# Side-chain preferences of a minibinder against zeste

The target is the regulatory protein zeste from Chrysomelidae, or possibly one domain of it: MEKRLKTHPSQWAIFLDFAEKNPQILTKKFDGVNGRKKYLELWEEITEVLNSMGYLNKSVDKWQKAVADWKSKVKPKAAELNRGVRQTGGGGPLPQLNENEMRLINILGRFVTGVQTNKELGL

The starting design is a 76-residue minibinder: SQEEEDDALADPFLRNAEARGLEFSEELAVRVIAAMIYYNVPEGGGRTEAGERERLERAREALRRYLARRARRRAQ

Folding the sequences together gives this model.
């Protein structure tokens, strides 16, 4: 019985290269019909690249799900690390982020946080 | 040799692209190969700018060797 294979770290690294240039692939924030068309084209393109690398292959939908699952796993890990840094003499060892995980959090932080001025905080 | 190891990583990717009729830019192909070198080949220090430059150079050379082999096949 073959168990589910994991995405290779090099595949994540290449996905992150795309996401750094095209943040909407991670944020799902795009404007209008042209923005949606570009989003779908990006996903088709990255899917072909990832599937050419000789590791795990997935359909577009399955890559989208894999990324969503990855975000869901890394974000709590990053939050736990941030809380642990604030504690003096905390419990056991803090979780570590690998390079790809740190890159993911950095991209999400640039495009998810309130980079707005404080005048927008009133909502 | 290092060249043989680099080619072993690059060849499946480049052959897949060729067989499927996909055209990736040289820049993209080089970045894919360099990432595969980084994550599949042990390297001391790993994450330095010098290490990254070396891997990009190795990736460019692997791509160049592949293209030369492809050109020879097309000449037959």
């Amino acid at each position: 019985m073959e168990k589910r294979l994991k995405t290779h770290p090099s595949q994540w690294a290449i996905f992150l290269d795309f996401a750094e240039k095209n943040p909407q692939i991670l944020t799902k924030k795009f404007d209008g019909v042209n923005g949606r068309k570009k989003y779908l084209e990006l996903w088709e393109e990255i899917t072909e690249v990832l599937n050419s690398m000789g590791y795990l292959n997935k359909s577009v939908d399955k890559w989208q799900k894999a990324v969503a699952d990855w975000k869901s796993k890394v974000k709590p890990k990053a939050a736990e690390l941030n809380r642990g840094v604030r504690q003096t003499g905390g419990g056991g060892p803090l979780p570590q982020l690998n390079e790809n995980e740190m890159r993911l959090i950095n991209i999400l932080g640039r495009f998810v946080t309130g980079v707005q001025t404080n005048k927008e905080l009133g909502l | 040799s290092q060249e043989e190891e680099d080619d072993a990583l690059a060849d499946p990717f480049l052959r897949n692209a060729e067989a499927r009729g996909l055209e990736f830019s040289e820049e993209l192909a080089v970045r894919v190969i360099a990432a595969m070198i980084y994550y599949n080949v042990p390297e001391g220090g790993g994450r330095t700018e010098a290490g990254e430059r070396e891997r990009l150079e190795r990736a460019r050379e692997a791509l160049r060797r592949y293209l030369a082999r492809r050109a020879r096949r097309r000449a037959q």

The site on the target is mostly helical. One stretch runs from P9 to K21 and includes the hydrophobic I14 and F18. Another presents E48, V49, S52 and M53 before entering a loop at G54 and Y55, while E99 and N100 contribute from later in the chain. The binder meets this surface with its first two helices and the loop after each.

All structures here are predicted, and every change in binding is a model's assessment of them, not a measurement. In each trial, the binder is mutated and compared with the parent, the best design up to that point.

## The hydrophobic centre and its surroundings

Trial 1 makes the mutation F13->Y, and predicted binding is greatly reduced. In the parent, F13 projects from the first helix against the target's S52 and M53, whereas the variant has no reliable placement on the target. Tyrosine adds only a hydroxyl, which suggests that this spot lacks either room for it or a partner to compensate for its lost water.

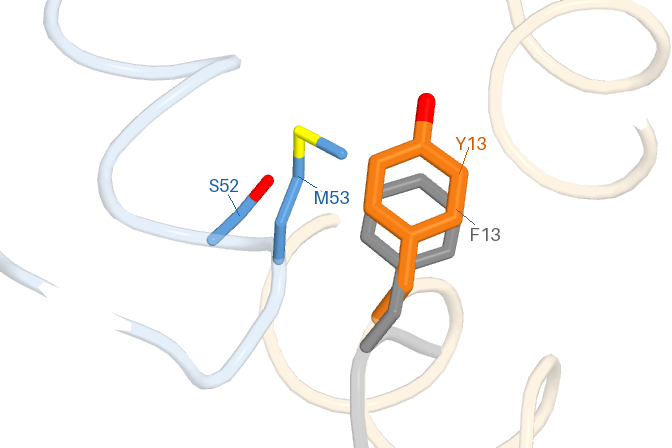
F13->Y beside target S52 and M53, with the old side chain in gray, the new one in orange and target residues in blue. Only one of the repeated predictions is pictured each time, with dashes for its possible hydrogen bonds; the text goes by what most predictions agree on, which may be fewer bonds.

In trial 2, F13->L + L28->F underperforms by a wide margin in silico. The pair removes the ring lying against target S52 and M53 and puts one on the second helix, where L28 meets target F18. The model cannot settle on a complex. Both positions stay hydrophobic, so shape probably matters, although either mutation could be responsible.

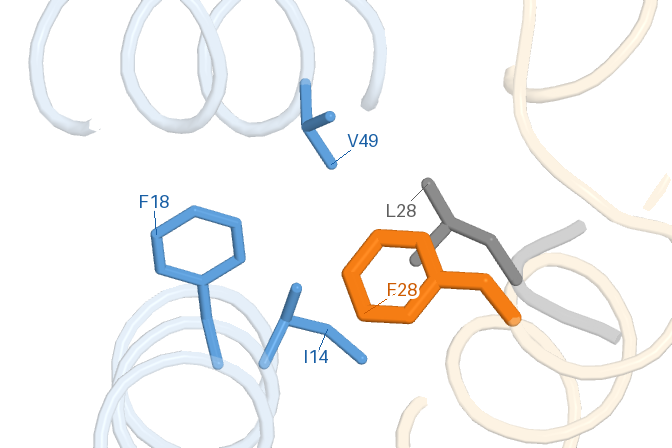
L28->F with target I14, F18 and V49.

Trial 3, L22->E + R31->Y, is predicted to bind much worse. The parent's loop residue L22 rests against target E48, and its R31 forms a salt bridge with target D17. The variant's arrangement is uncertain, but the chemistry offers two plausible costs: glutamate would face another acid, and tyrosine cannot supply the positive charge that complements D17.

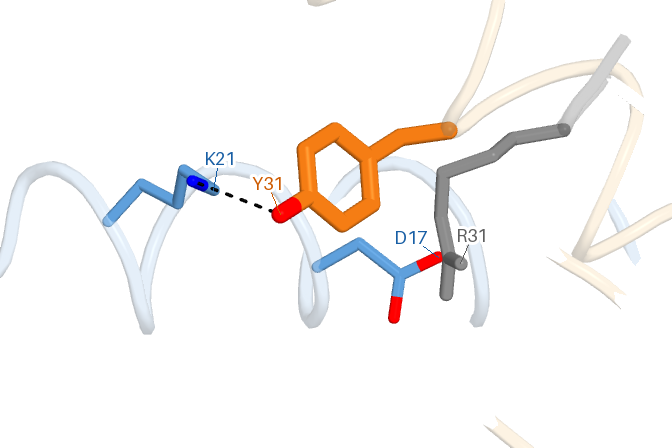
R31->Y near target D17 and K21.

With L28->T + V32->L, the design in trial 4 is far less likely to bind, by the model. These positions lie a turn apart on the second helix, with L28 against target F18 and V32 against target I14 and M53. No dependable binding mode emerges. Threonine may cover F18 poorly, or leucine may crowd a space suited to valine.

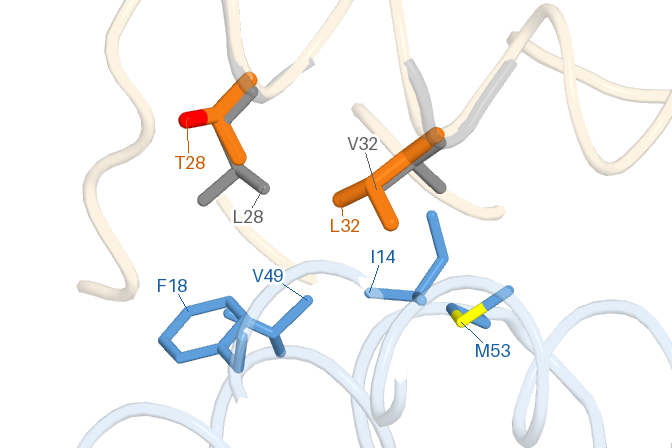
L28->T + V32->L overlaid on the parent's pose, with target I14, F18, V49 and M53.

Trial 5 introduces Q2->E, and predicted binding falls sharply. This residue sits at the start of the first helix and makes no lasting contact with the target in either form. The contacts do not explain the result, which is a reason for caution in interpreting other large losses from this parent.

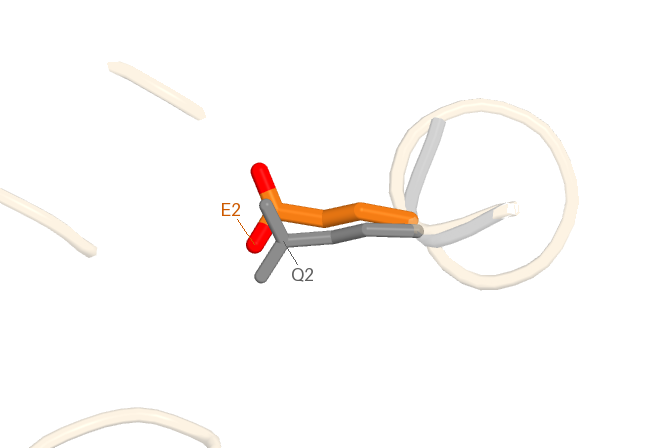
Q2->E, with no target residue close enough to be drawn.

The combination F13->M + A35->N in trial 6 is predicted to bind far worse. In the parent, the small A35 lets the second helix lie close to target S10 and I14. Asparagine brings bulk and polarity to that spot, while methionine replaces the flat ring at 13 with a flexible chain. Either change might account for the model's failure to place the binder with confidence.

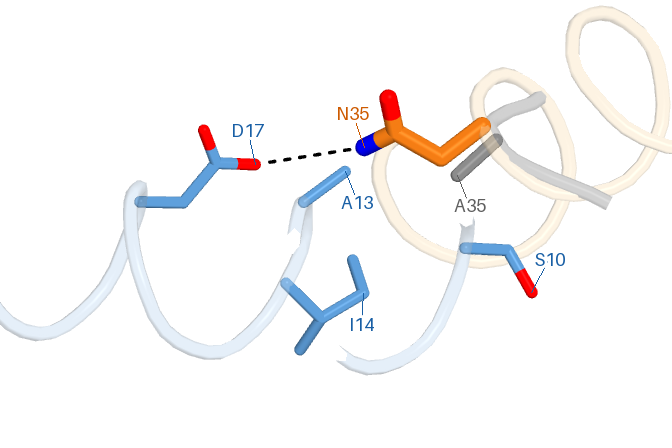
A35->N among target S10, A13, I14 and D17.

Trial 7 tests F24->H + A35->M, which strongly underperforms in silico. The parent's loop lays F24 against target V49 and S52, and the variant yields no trustworthy complex. Histidine is more polar than the ring it replaces, and methionine is much longer than alanine. Crowding would fit both substitutions at 35, but neither is tested alone.

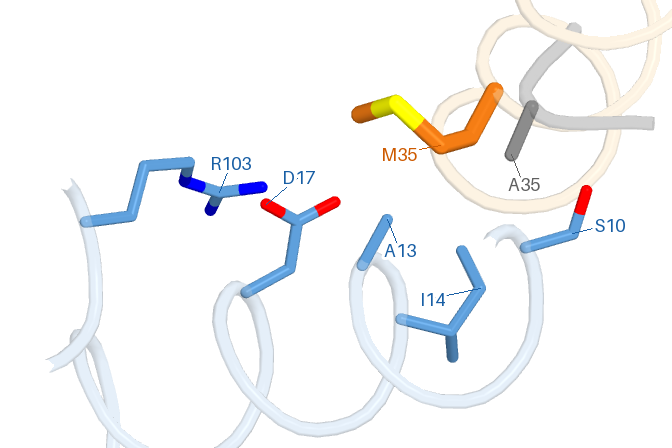
A35->M with target S10, A13, I14, D17 and R103.

For R20->L + L28->F in trial 8, predicted binding is greatly reduced. R20, on the first helix, only grazes target N51 in the parent, whereas L28 sits against target F18. The binder's position again becomes uncertain. The ring at 28 is shared with trial 2, so excess bulk there is a reasonable suspect, though an effect of losing R20 cannot be excluded.

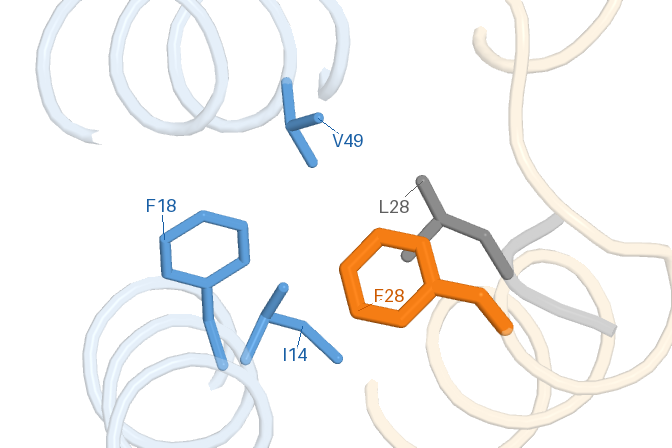
L28->F shown against target I14, F18 and V49.

## Around target E99

Trial 9 combines L28->D + R47->I and is predicted to bind much worse. The parent's R47 reaches from the loop after the second helix to lie along target E99 and form a salt bridge with it. Isoleucine cannot make that bridge, and aspartate would put a charge against the nonpolar ring of target F18. With no credible pose for the variant, the two costs cannot be separated.

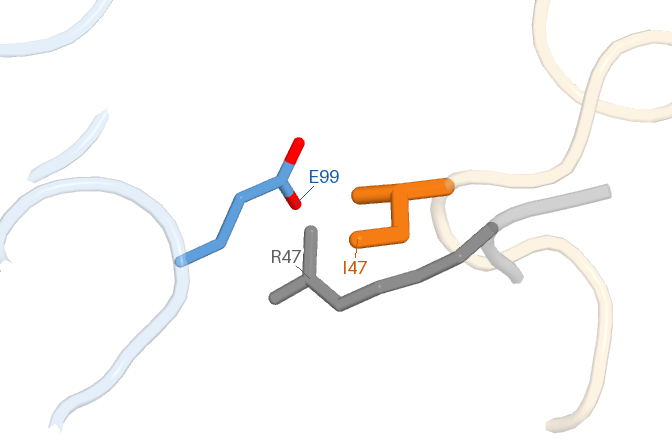
R47->I overlaid on the parent's pose, beside target E99.

In trial 10, Y38->K + E54->A outperforms the parent in silico. Near the end of the second helix, a hydrogen bond from Y38 to target E99 gives way to a salt bridge from K38. Position 54, on the third helix, has no persistent target contact before or after. Charge complementarity at 38 is the likelier explanation, although the mutations are not separated, and the binder's acidic E52 also comes close to E99. Both mutations are carried forward into the new parent.

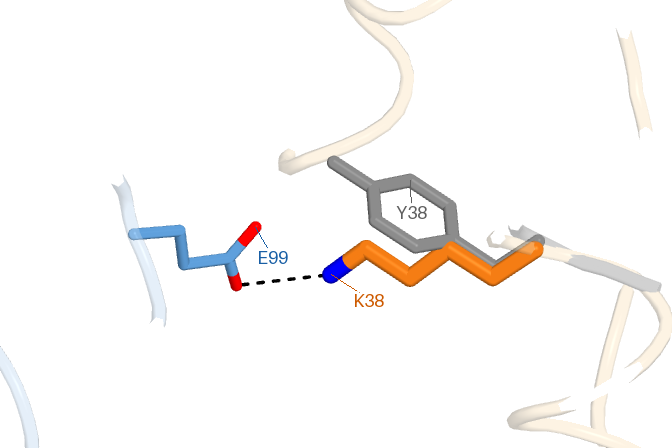
Y38->K beside target E99.

## Along the target's Y55 loop

Trial 11 makes P12->Q, and predicted binding is improved. Proline at this first-helix position only brushes target S52. Glutamine forms a hydrogen bond with the backbone of target M53 and lies against G54. Its amide plausibly suits the end of a target helix, where backbone groups often need partners.

Neighbouring contacts shift as well: the binder's N16 loses its hydrogen bond to the backbone of target S52, and its F24 exchanges contact with target S52 for E48. This design becomes the parent, carrying Q12, K38 and A54.

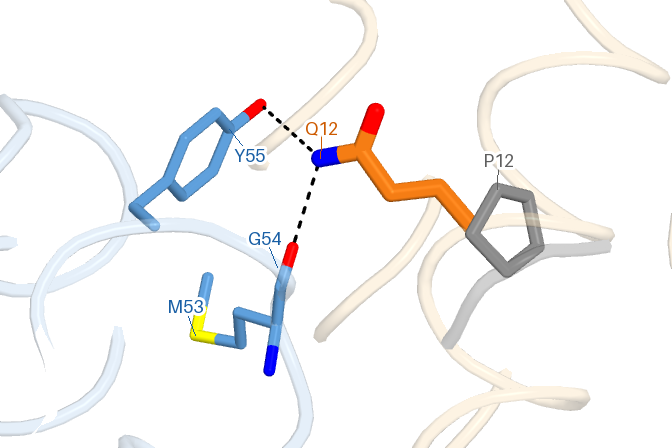
P12->Q with target M53, G54 and Y55.

The pair N16->D + N40->F in trial 12 is far less likely to bind, by the model. In the parent, N16 rests against target S52, and N40, at the end of the second helix, makes hydrogen bonds to target H8 and Y55. The variant has no well-defined pose. Phenylalanine cannot reproduce those bonds, and aspartate adds a charge at a close contact, so either may be at fault.

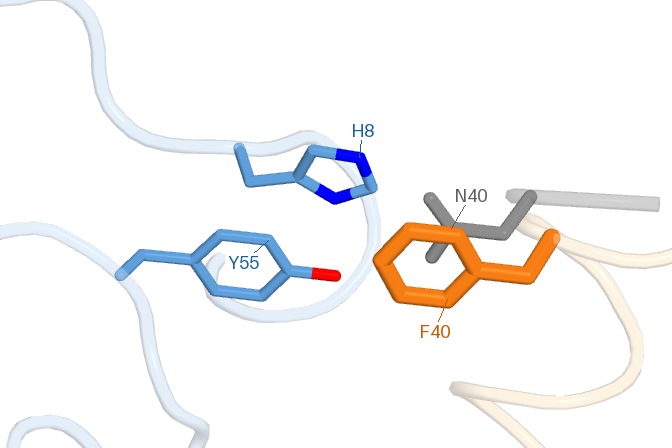
N40->F near target H8 and Y55.

Trial 13, L9->E + F13->L, underperforms heavily in silico. The binder adopts a different pose. Position 9 of the first helix, previously in light contact with target Y55, now forms a salt bridge with target K21, while position 13 leaves target S52 and M53 and merely skims D17. The new bridge apparently does not compensate for the original interface. Every variant lacking F13 fares much worse in the predictions, though only trial 1 isolates that position.

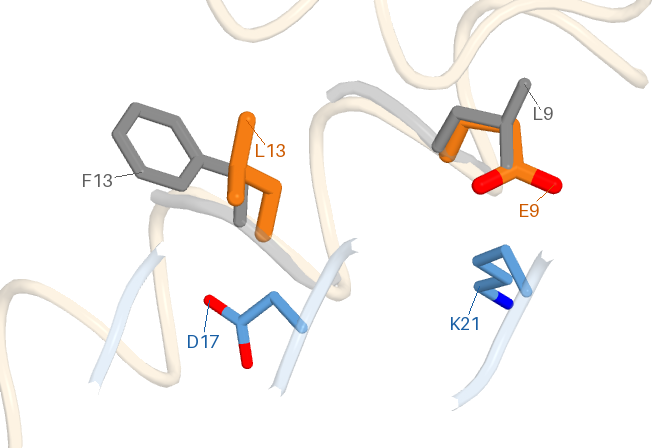
L9->E + F13->L with target D17 and K21, the old binder overlaid on the new pose.

## The rim of the interface

Trial 14 introduces R47->P, and predicted binding is essentially unchanged. Proline still lies against target E99 but cannot form arginine's salt bridge. That bridge seems dispensable in this parent, perhaps because K38 also pairs with E99. The result points toward L28->D as the cause of the loss in trial 9, although that earlier parent lacks K38. The parent is retained.

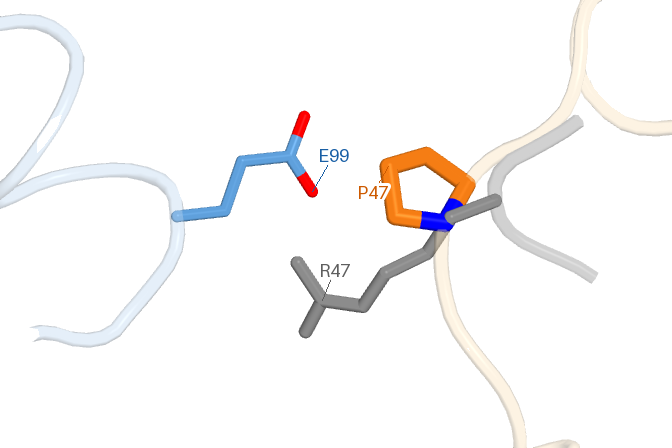
R47->P beside target E99.

With E27->Q, trial 15 is predicted to bind about as well as the parent. E27, on the second helix, forms a salt bridge with target K21 in the starting design but makes only marginal contact with it in the current parent. Glutamine has no stable target contact, so neutralizing the position probably gives up little. The mutation is not kept.

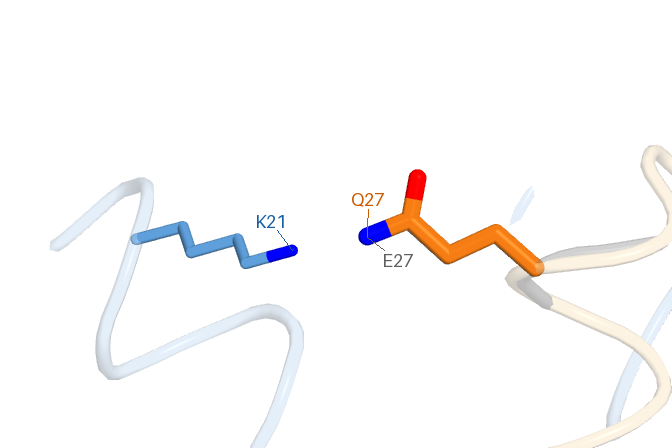
E27->Q near target K21.

In trial 16, R47->P + A75->G performs on a par with the parent in silico. Proline now only just reaches target E99, and position 75, at the end of the third helix, has no regular target contact as either residue. This supports the view that arginine at 47 is optional here. Neither mutation is carried forward.

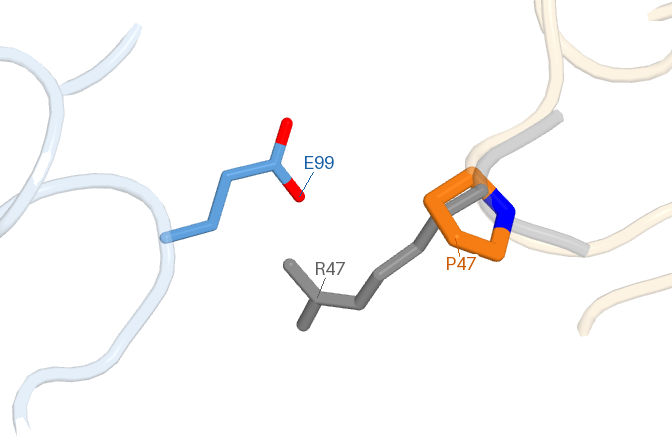
R47->P and target E99.

Trial 17 tests F24->L + E52->Y, with no appreciable change in predicted binding. Leucine loses the ring's contacts with target E48 and V49, while tyrosine removes the acid near target E99 without making a lasting contact of its own.

Elsewhere, the binder's N16 regains its hydrogen bond to the backbone of target S52, and its N40 loses the one to target Y55. The binder's R20 trades a hydrogen bond with the backbone of target N51 for a salt bridge with E48 and contact with S52. These gains and losses may cancel, and the parent stays as it is.

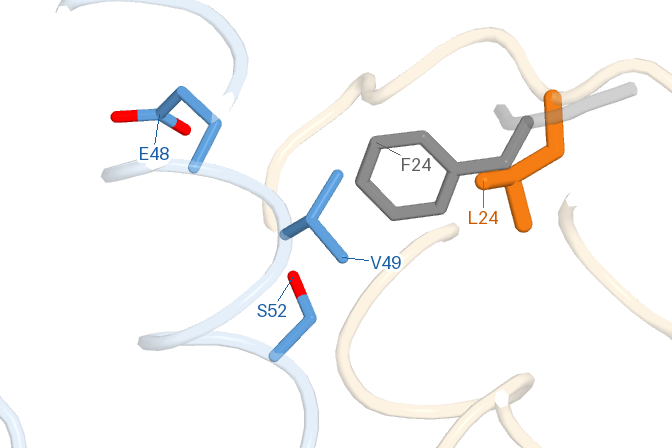
F24->L with target E48, V49 and S52.

R47->S in trial 18 leaves the design about as likely to bind, by the model. Serine gives up the salt bridge and retains only faint contact with target E99, while the binder's R31 no longer sits near the similarly charged target K21. As with proline, the parent appears to tolerate a short, uncharged residue here. The mutation is not adopted.

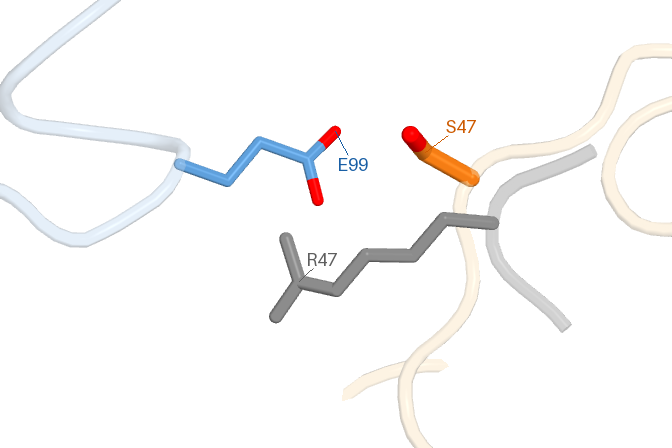
R47->S beside target E99.

Trial 19 makes L9->I, and predicted binding is about the same. The slight contact with target Y55 disappears, as does the hydrogen bond from the binder's N40 to that residue. Neither seems essential, and the parent is kept.

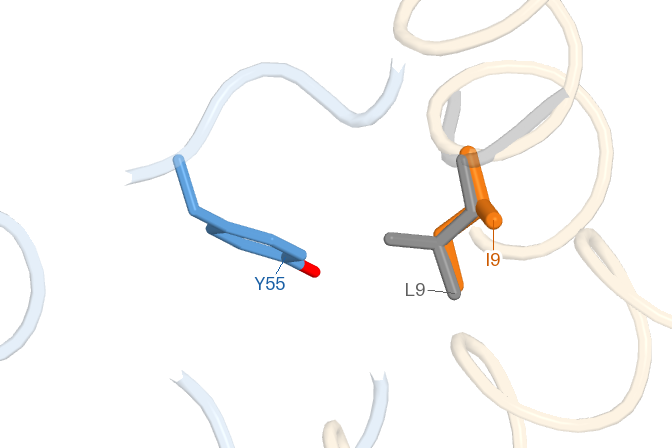
L9->I near target Y55.

## What the target asks of a binder

The best design is that of trial 11, which carries P12->Q + Y38->K + E54->A. It has a confidently modelled interface and is predicted to bind far better than the start.

Its sequence is: SQEEEDDALADQFLRNAEARGLEFSEELAVRVIAAMIKYNVPEGGGRTEAGERARLERAREALRRYLARRARRRAQ

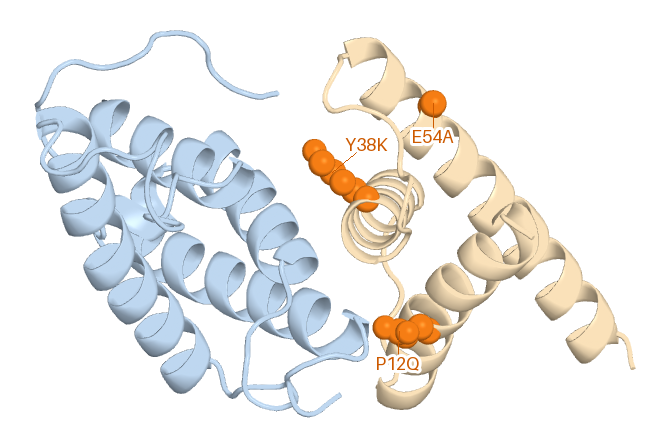
The whole final complex, with the target in pale blue, the binder in pale orange and the side chains that differ from the start as orange spheres.

The predictions favor a closely fitted hydrophobic centre. Binder position 13 appears to need phenylalanine against target S52 and M53. On the second helix, the preferred set is leucine at 28 against target F18, valine at 32 against I14 and M53, and alanine at 35 against I14. The evidence for that set comes from paired mutations and is less specific.

Around this centre, the model favors polar side chains matched to the target. Glutamine at 12 reaches the backbone of target M53, and lysine at 38, introduced together with A54, pairs with target E99. The binder's R31, facing target D17, and N40, facing target H8 and Y55, are sensible to keep, though neither is mutated alone. Its M36 against target Y55 and Y39 against target P9, S10 and N100 complete the interface but are untested.

The rim offers more freedom: I9, Q27, P47 and S47 each leave the best design's predicted binding about level, as does L24 together with Y52. The predictions argue against a hydroxyl on the ring at 13 and, more tentatively, against added bulk, polarity or charge in the centre, or an acid facing target E48. They also disfavor glutamate at binder position 2 in the starting design, for reasons the interface does not reveal.